# Fitting an antibody to the helices and strand of a putative quinol monooxygenase

How does an antibody hold a surface that mixes oily side chains, exposed backbone and negative charge? This site on a putative quinol monooxygenase from Cyanophyceae sets helices rich in alanine and leucine beside a strand with hydrogen bonds to offer, with glutamates on both. Every structure and outcome described here is computed, and none has been checked by experiment.

The target sequence is: MTVPTMHVVARIVAQAGCEEALRSALLALVEQTRQEPGCIRYDLFQNPADSTEFVTMEEWQDEAAIATHLAGEAVQSALAKCAPLLAKSPEIISYVKISA

The starting antibody Fv is: VH: EVQLVESGAEVKKPGASVKVSCKASGYNFLDSIIHWVRQAPGQRLEWMGWIIPNNGVTKYSQKFQDRVTITRDTSASTAYMELSSLRSEDTAIYYCARVETPSLFRITFGYAYSEFYWGQGTLVTVSS VL: QSALTQPASVSGSPGQSITISCTGTSSDVGFGFNVSWFQQHPGKAPKLMLYDFSKRASGVSSRFSGSKSGNTASLTISGLQAEDEADYYCSSGFFLGPIVFGGGTKLTVL

Predicted structure:
């Protein structure tokens, strides 16, 4: 019996006027993250009605893969560089898929 | 009550290794993160790394990553820190510290640990 | 990785208020998502006093308060008492990231 994959939504909000800088940093993070073991899907979205709001929609093999990612150099370096651009701390919510 | 009891003081020669244990009680060992922090005499606190006991994931300070190994034994509710290739400047008190783990279903990177409990510290003296 | 900057020492008289600063740089984890404060008496392990800039840890006196302004976090101790004489460290970091400690501030109660 296999353990279900984990789905993650992260919400990242830029300070007004920092949207382009944040977008560029997050796109670089996407490139690196897709190379990580256990990353099944990692996609970045921007809210068309609110350009400061970005969302990642992610799928990971398990909780350990998520913990390794969050602790990893790519995420930690991106957070250090992006923090001056953010309106608030990124929020990360995990889900288990219940539909087929 | 949360308790972290570390192993006794050690005296080592340069080039040796030391392994400090940290036995936890009074909480669910798997619902925590264990940090290791050292303090040389008269110096600041210096973070070495952490382990998530539930899954064994670790993170190490860049300064120590070539010499430090952090492990755990879940059946003994014990974390370990091993530092190899010891030098005299590694003489310090080594602390383990337990913090709570927030739910994986909702966290923020600004999450601040409200439960930060320290062991009593283990003095490691490195001298020739 | 750069450390957080704290004054080396501060002093005050019993009953007074004192403030200890902790300043990060734009290139450090000290830009302020999460700052905690620890008290350390000689020969003892550190004790968490404040987390998230201003929230008191369980059992910590209301004489301890915290604030943030820009890249600077502050610890204020009101009604200073002899037992407050200790070293105080700030720390900063992201969840699951490294912990960066300040250099520490020795508080002397005169």

Residues are numbered sequentially along each chain, not by an antibody scheme. At the start, the heavy-chain loop CDR-H3 pairs with the target's backbone from Pro90 to Ser94, and CDR-H2 lies against target Ala64, Ala67 and Ala71. The light-chain loops CDR-L1 and CDR-L3 cover the surface around target Leu70, Leu79 and Ala83. Each round alters the best design so far and is judged against it.

## The light-chain loops and the target's helices

What happens to binding if we go with light-chain G97P? It is predicted to get much weaker. Light-chain Gly97 only grazes target Gln76, yet with proline there the antibody cannot be placed reliably on the target. Proline restricts the backbone, so CDR-L3 may need a shape that glycine allows. Glycine stays.

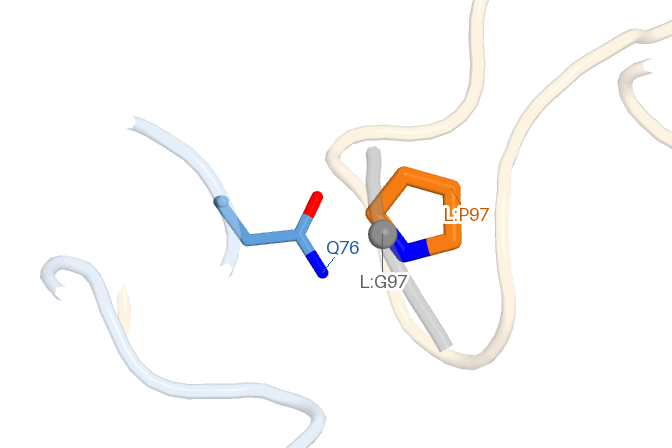
Light-chain G97P is shown near target Gln76, with the old side chain gray, the new one orange and target residues blue. Only one of the repeated predictions is pictured each time, with dashes for its possible hydrogen bonds; a bond that most other predictions lack is treated as absent in the text.

Is light-chain F33G/L96M expected to raise affinity or reduce it? It is expected to reduce it sharply, and is dropped. Light-chain Phe33 rests on target Ala83, Leu86 and Ser89, and light-chain Leu96 on target Leu70 and Ala71. The variant has no dependable bound structure. Losing the ring plausibly uncovers a nonpolar patch, though the more flexible methionine may share the blame.

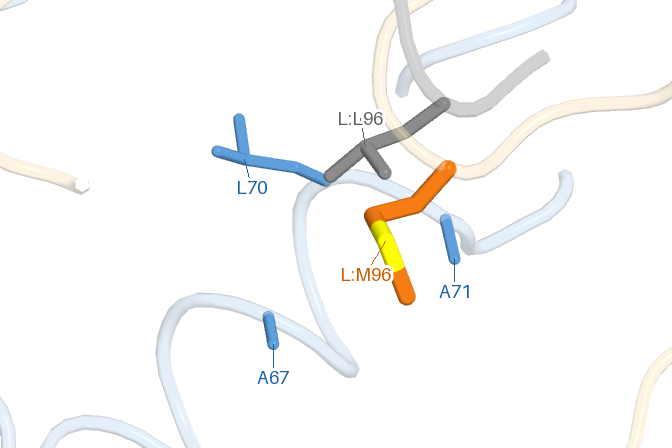
Light-chain L96M is shown with target Ala67, Leu70 and Ala71.

What is the net effect of light-chain F94Q/P98I? A large loss in predicted binding. Light-chain Phe94 lies against target Leu79, while light-chain Pro98 just brushes target Gln76, and after the change no convincing binding arrangement emerges. A polar amide may be a poor partner for leucine, and removing proline may loosen the loop. The starting design stands.

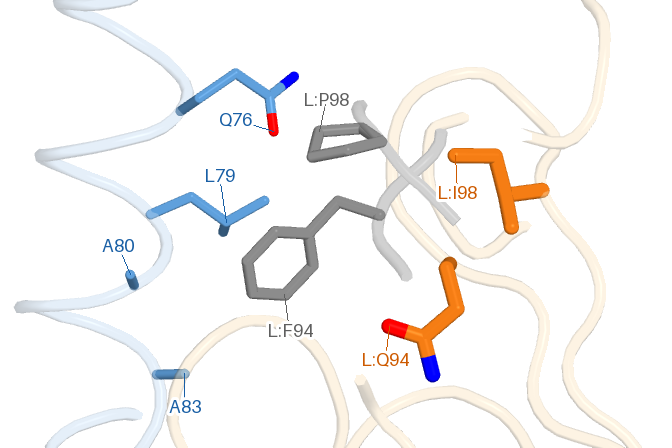
Light-chain F94Q/P98I is shown with target Gln76, Leu79, Ala80 and Ala83.

## CDR-H3 along the target's strand

Might heavy-chain F105L/T108S/F109V with light-chain F95L bind more poorly? Yes, poorer binding is expected, so the set is discarded. Heavy-chain Phe109 nestles among target Leu70, Val75, Leu79, Pro90 and Ile92, whereas valine hardly reaches this patch and loses the backbone hydrogen bonds to target Ser89 and Pro90. Heavy-chain Leu105 loses the bond to target Ser94, heavy-chain Ser108 eases off target Glu91, and light-chain Leu95 makes no lasting contact. Valine may be too short, but its effect is not isolated.

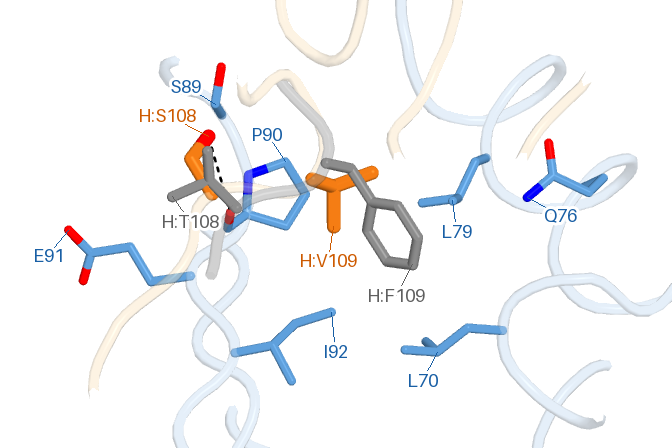
Heavy-chain T108S/F109V is shown with target residues including Leu70, Leu79, Pro90, Glu91 and Ile92.

Would heavy-chain R106N compromise the antibody's hold? Yes, the predicted hold weakens. Heavy-chain Arg106 forms a salt bridge with target Glu91 and leans on target Ile93. Asparagine, short and neutral, gives up the bridge and only skims the strand, while neighbouring backbone bonds rearrange. The lost charge and reach are the likely causes, and arginine is kept.

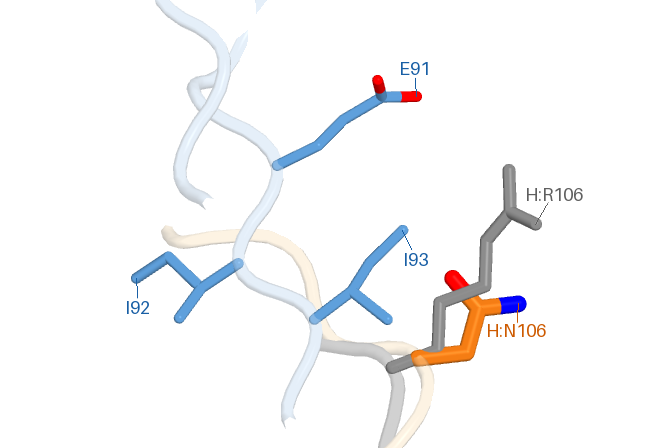
Heavy-chain R106N is shown with target Glu91, Ile92 and Ile93.

Does heavy-chain L104Y/F109L with light-chain F31M/G97A favour binding or disfavour it? The prediction strongly disfavours it, and none is kept. Heavy-chain Tyr104 loses the backbone hydrogen bond to target Ser94. Heavy-chain Leu109 still meets target Leu79, Pro90 and Ile92, but leaves Leu70, Val75 and Ser89. Light-chain Met31 takes over target Ala83 from light-chain Phe33, and light-chain Ala97 remains marginal. The loss cannot be assigned to one substitution.

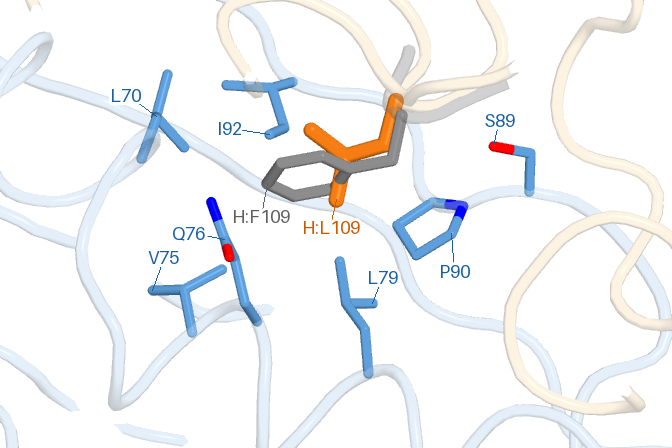
Heavy-chain F109L is shown with target residues including Leu70, Val75, Leu79, Pro90 and Ile92.

What happens if we go with heavy-chain L104H/R106K/I107N and light-chain S26K? Predicted binding falls steeply, and no trustworthy complex forms. The original heavy-chain residues run along target Glu91 to Ser94, with heavy-chain Ile107 both bonded to and resting on target Ile92. Light-chain Ser26 merely skirts target Pro84. Making the strand-pairing segment more polar may unsettle it, and the starting design remains in place.

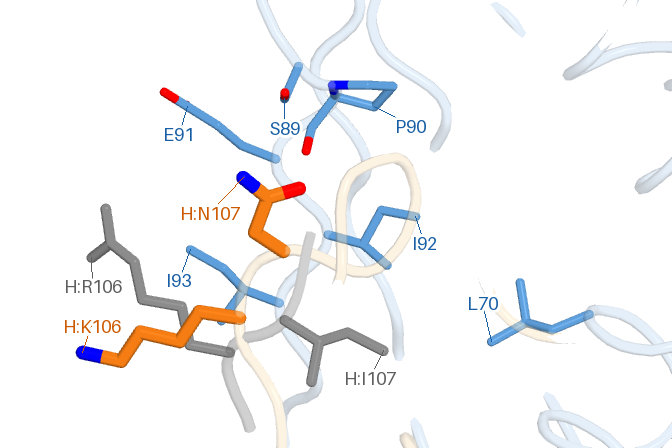
Heavy-chain R106K/I107N is shown with target Leu70 and Ser89 through Ile93.

## CDR-H2 and the flanks of CDR-H3

Is heavy-chain P53V expected to enhance affinity or reduce it? It is expected to enhance it, and this becomes the best design so far. Neither residue makes lasting contact with the target. Elsewhere, heavy-chain Gln62 gains a hydrogen bond to target Glu73, and heavy-chain Leu104 replaces heavy-chain Val57 against target Ala67. The benefit seems indirect, perhaps because CDR-H2 settles differently without proline.

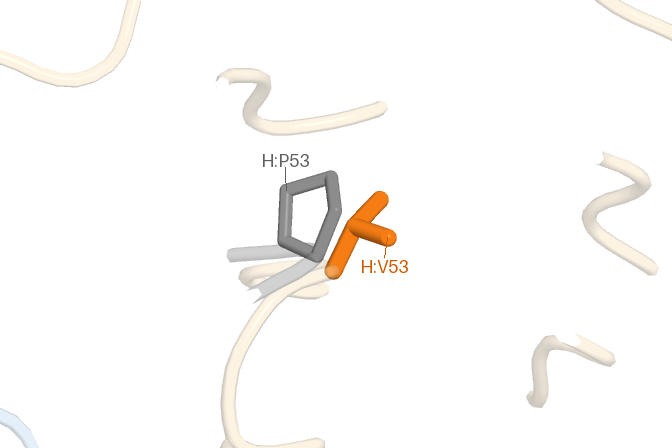
Heavy-chain P53V is shown with no target residue near enough to draw.

What is the net effect of adding heavy-chain N55L/F105L? A net gain in predicted binding, and both carry forward. Heavy-chain Leu55 lies against target Glu63, where asparagine met Ala64. Heavy-chain Leu105 gives up the ring's contact with target Met6 but keeps the backbone bond to target Ser94, and heavy-chain Val57 returns to target Ala67. Leucine may suit the nonpolar stem of glutamate, but other contacts disappear, so the gain is only partly explained.

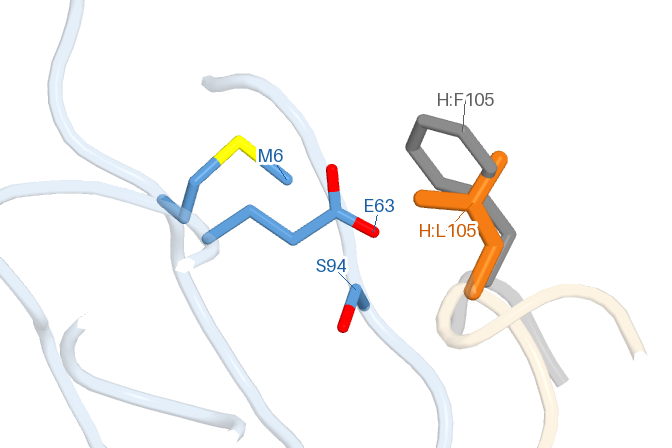
Heavy-chain F105L is shown with target Met6, Glu63 and Ser94.

Might heavy-chain F116D bind the target more poorly? Yes, weaker binding is expected, and phenylalanine stays. Neither side chain engages the target steadily, though heavy-chain Phe109 slips off target Leu70 and heavy-chain Leu104 regains target Ala67. A charge in place of an aromatic ring may disturb the antibody's own support for CDR-H3.

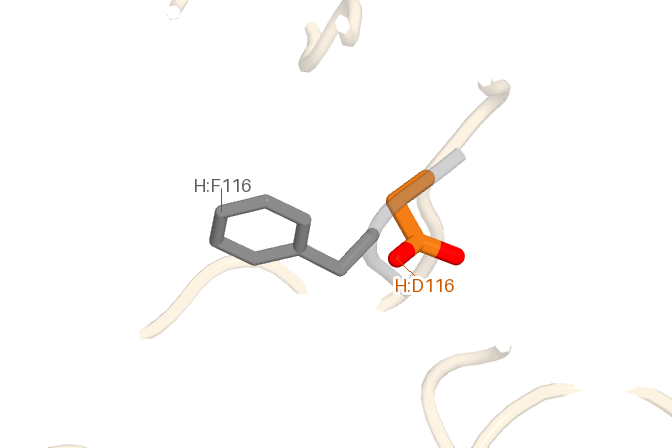
Heavy-chain F116D is shown with no target residue close enough to include.

## Both chains around target Leu70 and Leu79

Would heavy-chain V57I/T108G with light-chain F94G/G97A compromise the hold? Yes, severely in the prediction, so the set is dropped. Light-chain Gly94 has no side chain to cover target Leu79 and Ala80, and light-chain Leu96 comes away from target Leu70. Heavy-chain Ile57 keeps target Ala64 but loses Ala67, while the other substituted positions stay peripheral. New contacts elsewhere do not compensate, and the missing ring is a plausible contributor.

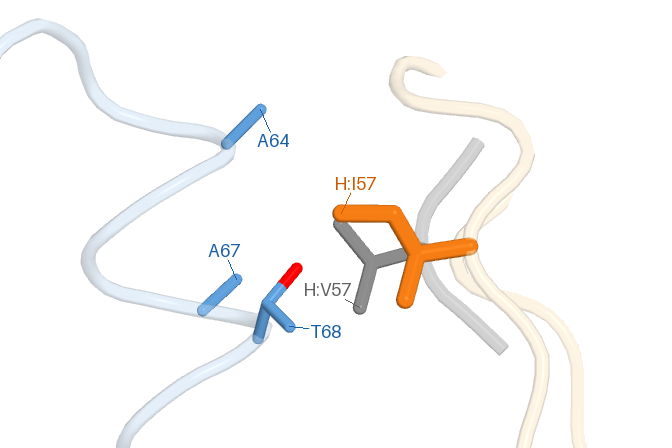
Heavy-chain V57I is shown with target Ala64, Ala67 and Thr68.

Does heavy-chain L105F/R106T/G110N with light-chain L96F favour binding or disfavour it? It is predicted to disfavour it, and is set aside. Heavy-chain Phe105 spreads over target Met6, Ser94, Tyr95 and Val96, heavy-chain Asn110 rests on target Ser89, and light-chain Phe96 shifts from target Ala71 toward Ala67. Heavy-chain Thr106, however, loses target Glu91 and Ile93. As with asparagine there, the missing salt bridge may matter, here despite extra packing.

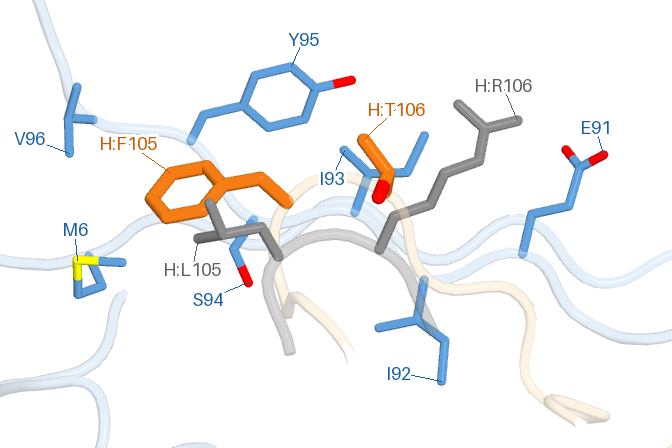
Heavy-chain L105F/R106T is shown with target Met6 and Glu91 through Val96.

What happens with heavy-chain I107V/F109L plus light-chain F31S/L96R? Modelled binding gets far weaker, and nothing is retained. Heavy-chain Val107 and Leu109 both pair with the target's backbone and make nonpolar contacts. Light-chain Ser31, though, meets target Ala83 where the ring covered Ala87 to Ser89, and light-chain Arg96 loses leucine's fit against target Leu70 and Ala71. The light-chain substitutions look the likelier cause, since they remove a ring and bring charge to a nonpolar surface.

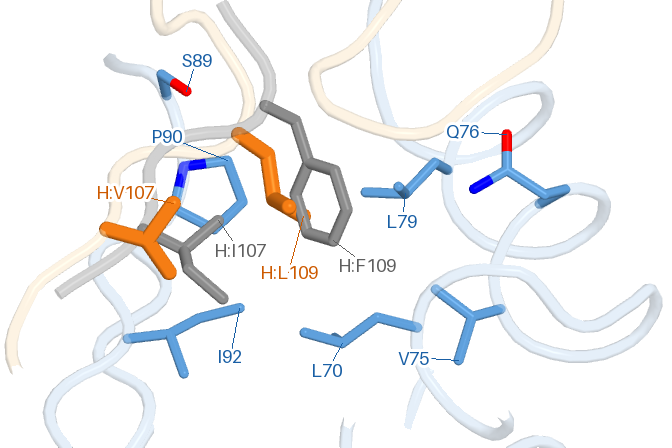
Heavy-chain I107V/F109L is shown with target residues including Leu79, Ser89, Pro90 and Ile92.

## Target Glu63 and the patch around Pro90

Is heavy-chain N54R/I107L/T108S/F109L expected to enhance affinity or reduce it? It is expected to enhance it, giving a new best design so far. Heavy-chain Arg54 forms a salt bridge with target Glu63, where asparagine had no steady partner. Heavy-chain Leu107 keeps the backbone bond to target Ile92, and heavy-chain Ser108 stays peripheral. Heavy-chain Leu109 fits against target Leu79, Pro90 and Ile92, bonding to the backbone of Pro90. The new charge pair is an appealing explanation, though it is not tested alone.

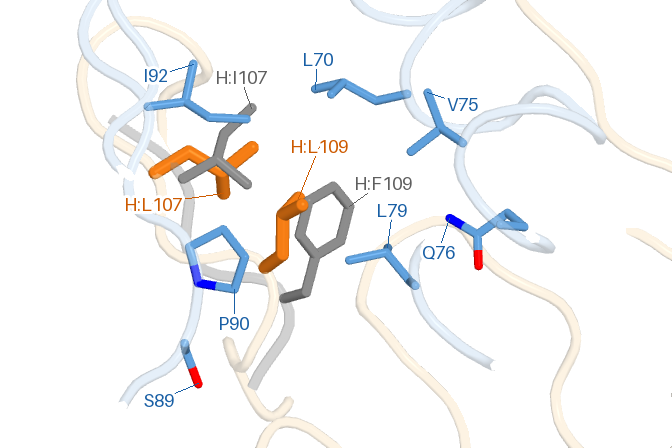
Heavy-chain I107L/F109L is shown with target residues including Leu70, Leu79, Pro90 and Ile92.

What is the net effect of heavy-chain L109G with light-chain F94P? A net loss in predicted binding, so neither is kept. Heavy-chain Gly109 vacates target Leu79, Pro90 and Ile92 and loses the backbone bond. Light-chain Pro94 still meets target Leu79 but no longer Ala83. Both shrink the nonpolar cover, which probably outweighs the contacts gained by heavy-chain Leu104 and Leu105.

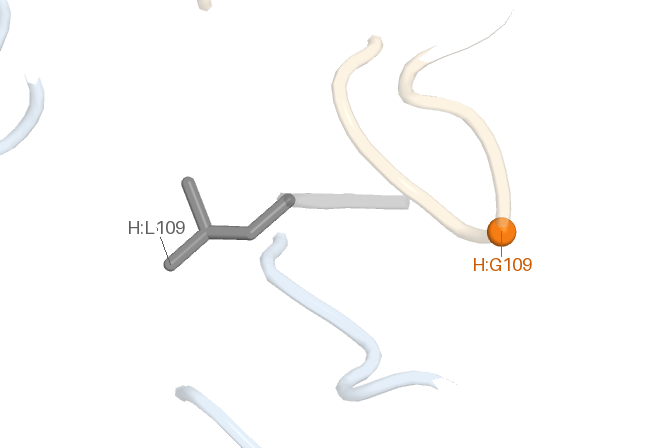
Heavy-chain L109G is shown with the old antibody laid onto the new pose and no target residue close enough to draw.

Might heavy-chain L55E/L105F/L107K with light-chain F31L bind more poorly? Yes, much poorer binding is expected, and the set is rejected. Heavy-chain Glu55 puts a negative charge beside target Glu63, and the salt bridge from heavy-chain Arg54 disappears. Heavy-chain Phe105 reaches target Met6 but loses the backbone bond to Ser94, while heavy-chain Lys107 keeps its bond to target Ile92. Light-chain Leu31 lets go of target Ser89. Charge repulsion probably contributes.

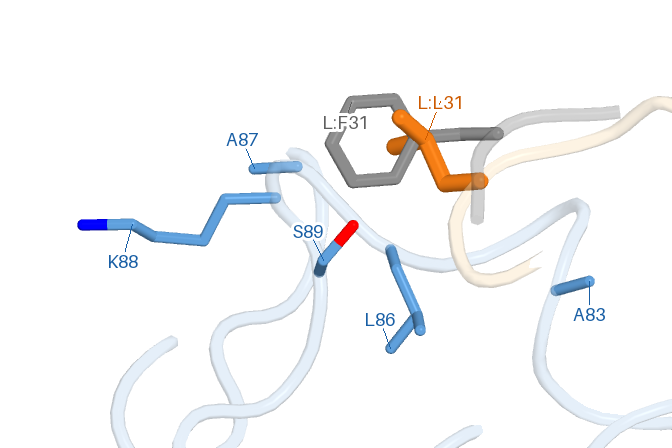
Light-chain F31L is shown with target Ala83 and Leu86 through Ser89.

## The whole interface

The best design overall carries heavy-chain P53V/N54R/N55L/F105L/I107L/T108S/F109L and an unchanged light chain. It is predicted to bind far better than the starting antibody.

Its sequence is: VH: EVQLVESGAEVKKPGASVKVSCKASGYNFLDSIIHWVRQAPGQRLEWMGWIIVRLGVTKYSQKFQDRVTITRDTSASTAYMELSSLRSEDTAIYYCARVETPSLLRLSLGYAYSEFYWGQGTLVTVSS VL: QSALTQPASVSGSPGQSITISCTGTSSDVGFGFNVSWFQQHPGKAPKLMLYDFSKRASGVSSRFSGSKSGNTASLTISGLQAEDEADYYCSSGFFLGPIVFGGGTKLTVL

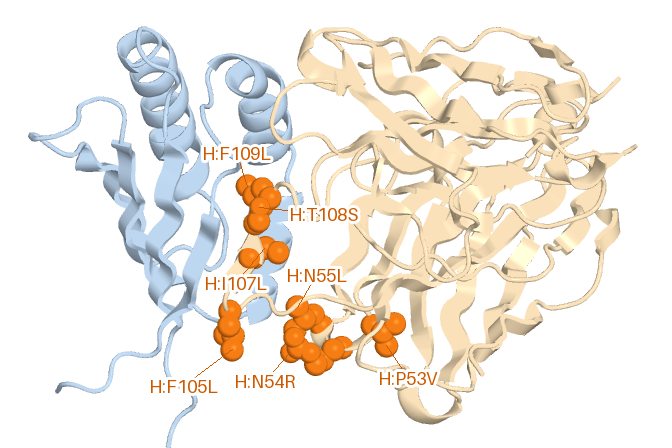
The final complex is shown with the target pale blue, the antibody pale orange and side chains that differ from the start as orange spheres.

What does this target want from a binder? The predictions favour a CDR-H3 that pairs backbone to backbone with the target, through heavy-chain positions 105, 107 and 109 opposite target Ser94, Ile92 and Pro90. Leucine serves at each. Heavy-chain position 109 appears to need a sizeable nonpolar side chain against target Leu79 and Ile92: phenylalanine and leucine reach them, while valine and glycine do not. Leucine there occurs in both losing and winning rounds, so a combined result is no verdict on each substitution.

Beside target Glu63, the predictions favour arginine at heavy-chain position 54 and leucine at 55, with valine at 53 behind them, while heavy-chain Trp50, Val57 and Lys59 hold the adjoining helix. They also favour bulky nonpolar light-chain residues: Phe31 over target Leu86 to Ser89, Phe94 on target Leu79 and Ala83, and Leu96 on target Leu70 and Ala71.

Single substitutions argue for keeping light-chain Gly97, heavy-chain Phe116 and heavy-chain Arg106, although the arginine's salt bridge is not among the final design's steady contacts. The combined rounds suggest, less directly, avoiding negative charge beside target Glu63, polar or charged side chains on the nonpolar patches, and the removal of light-chain aromatic rings.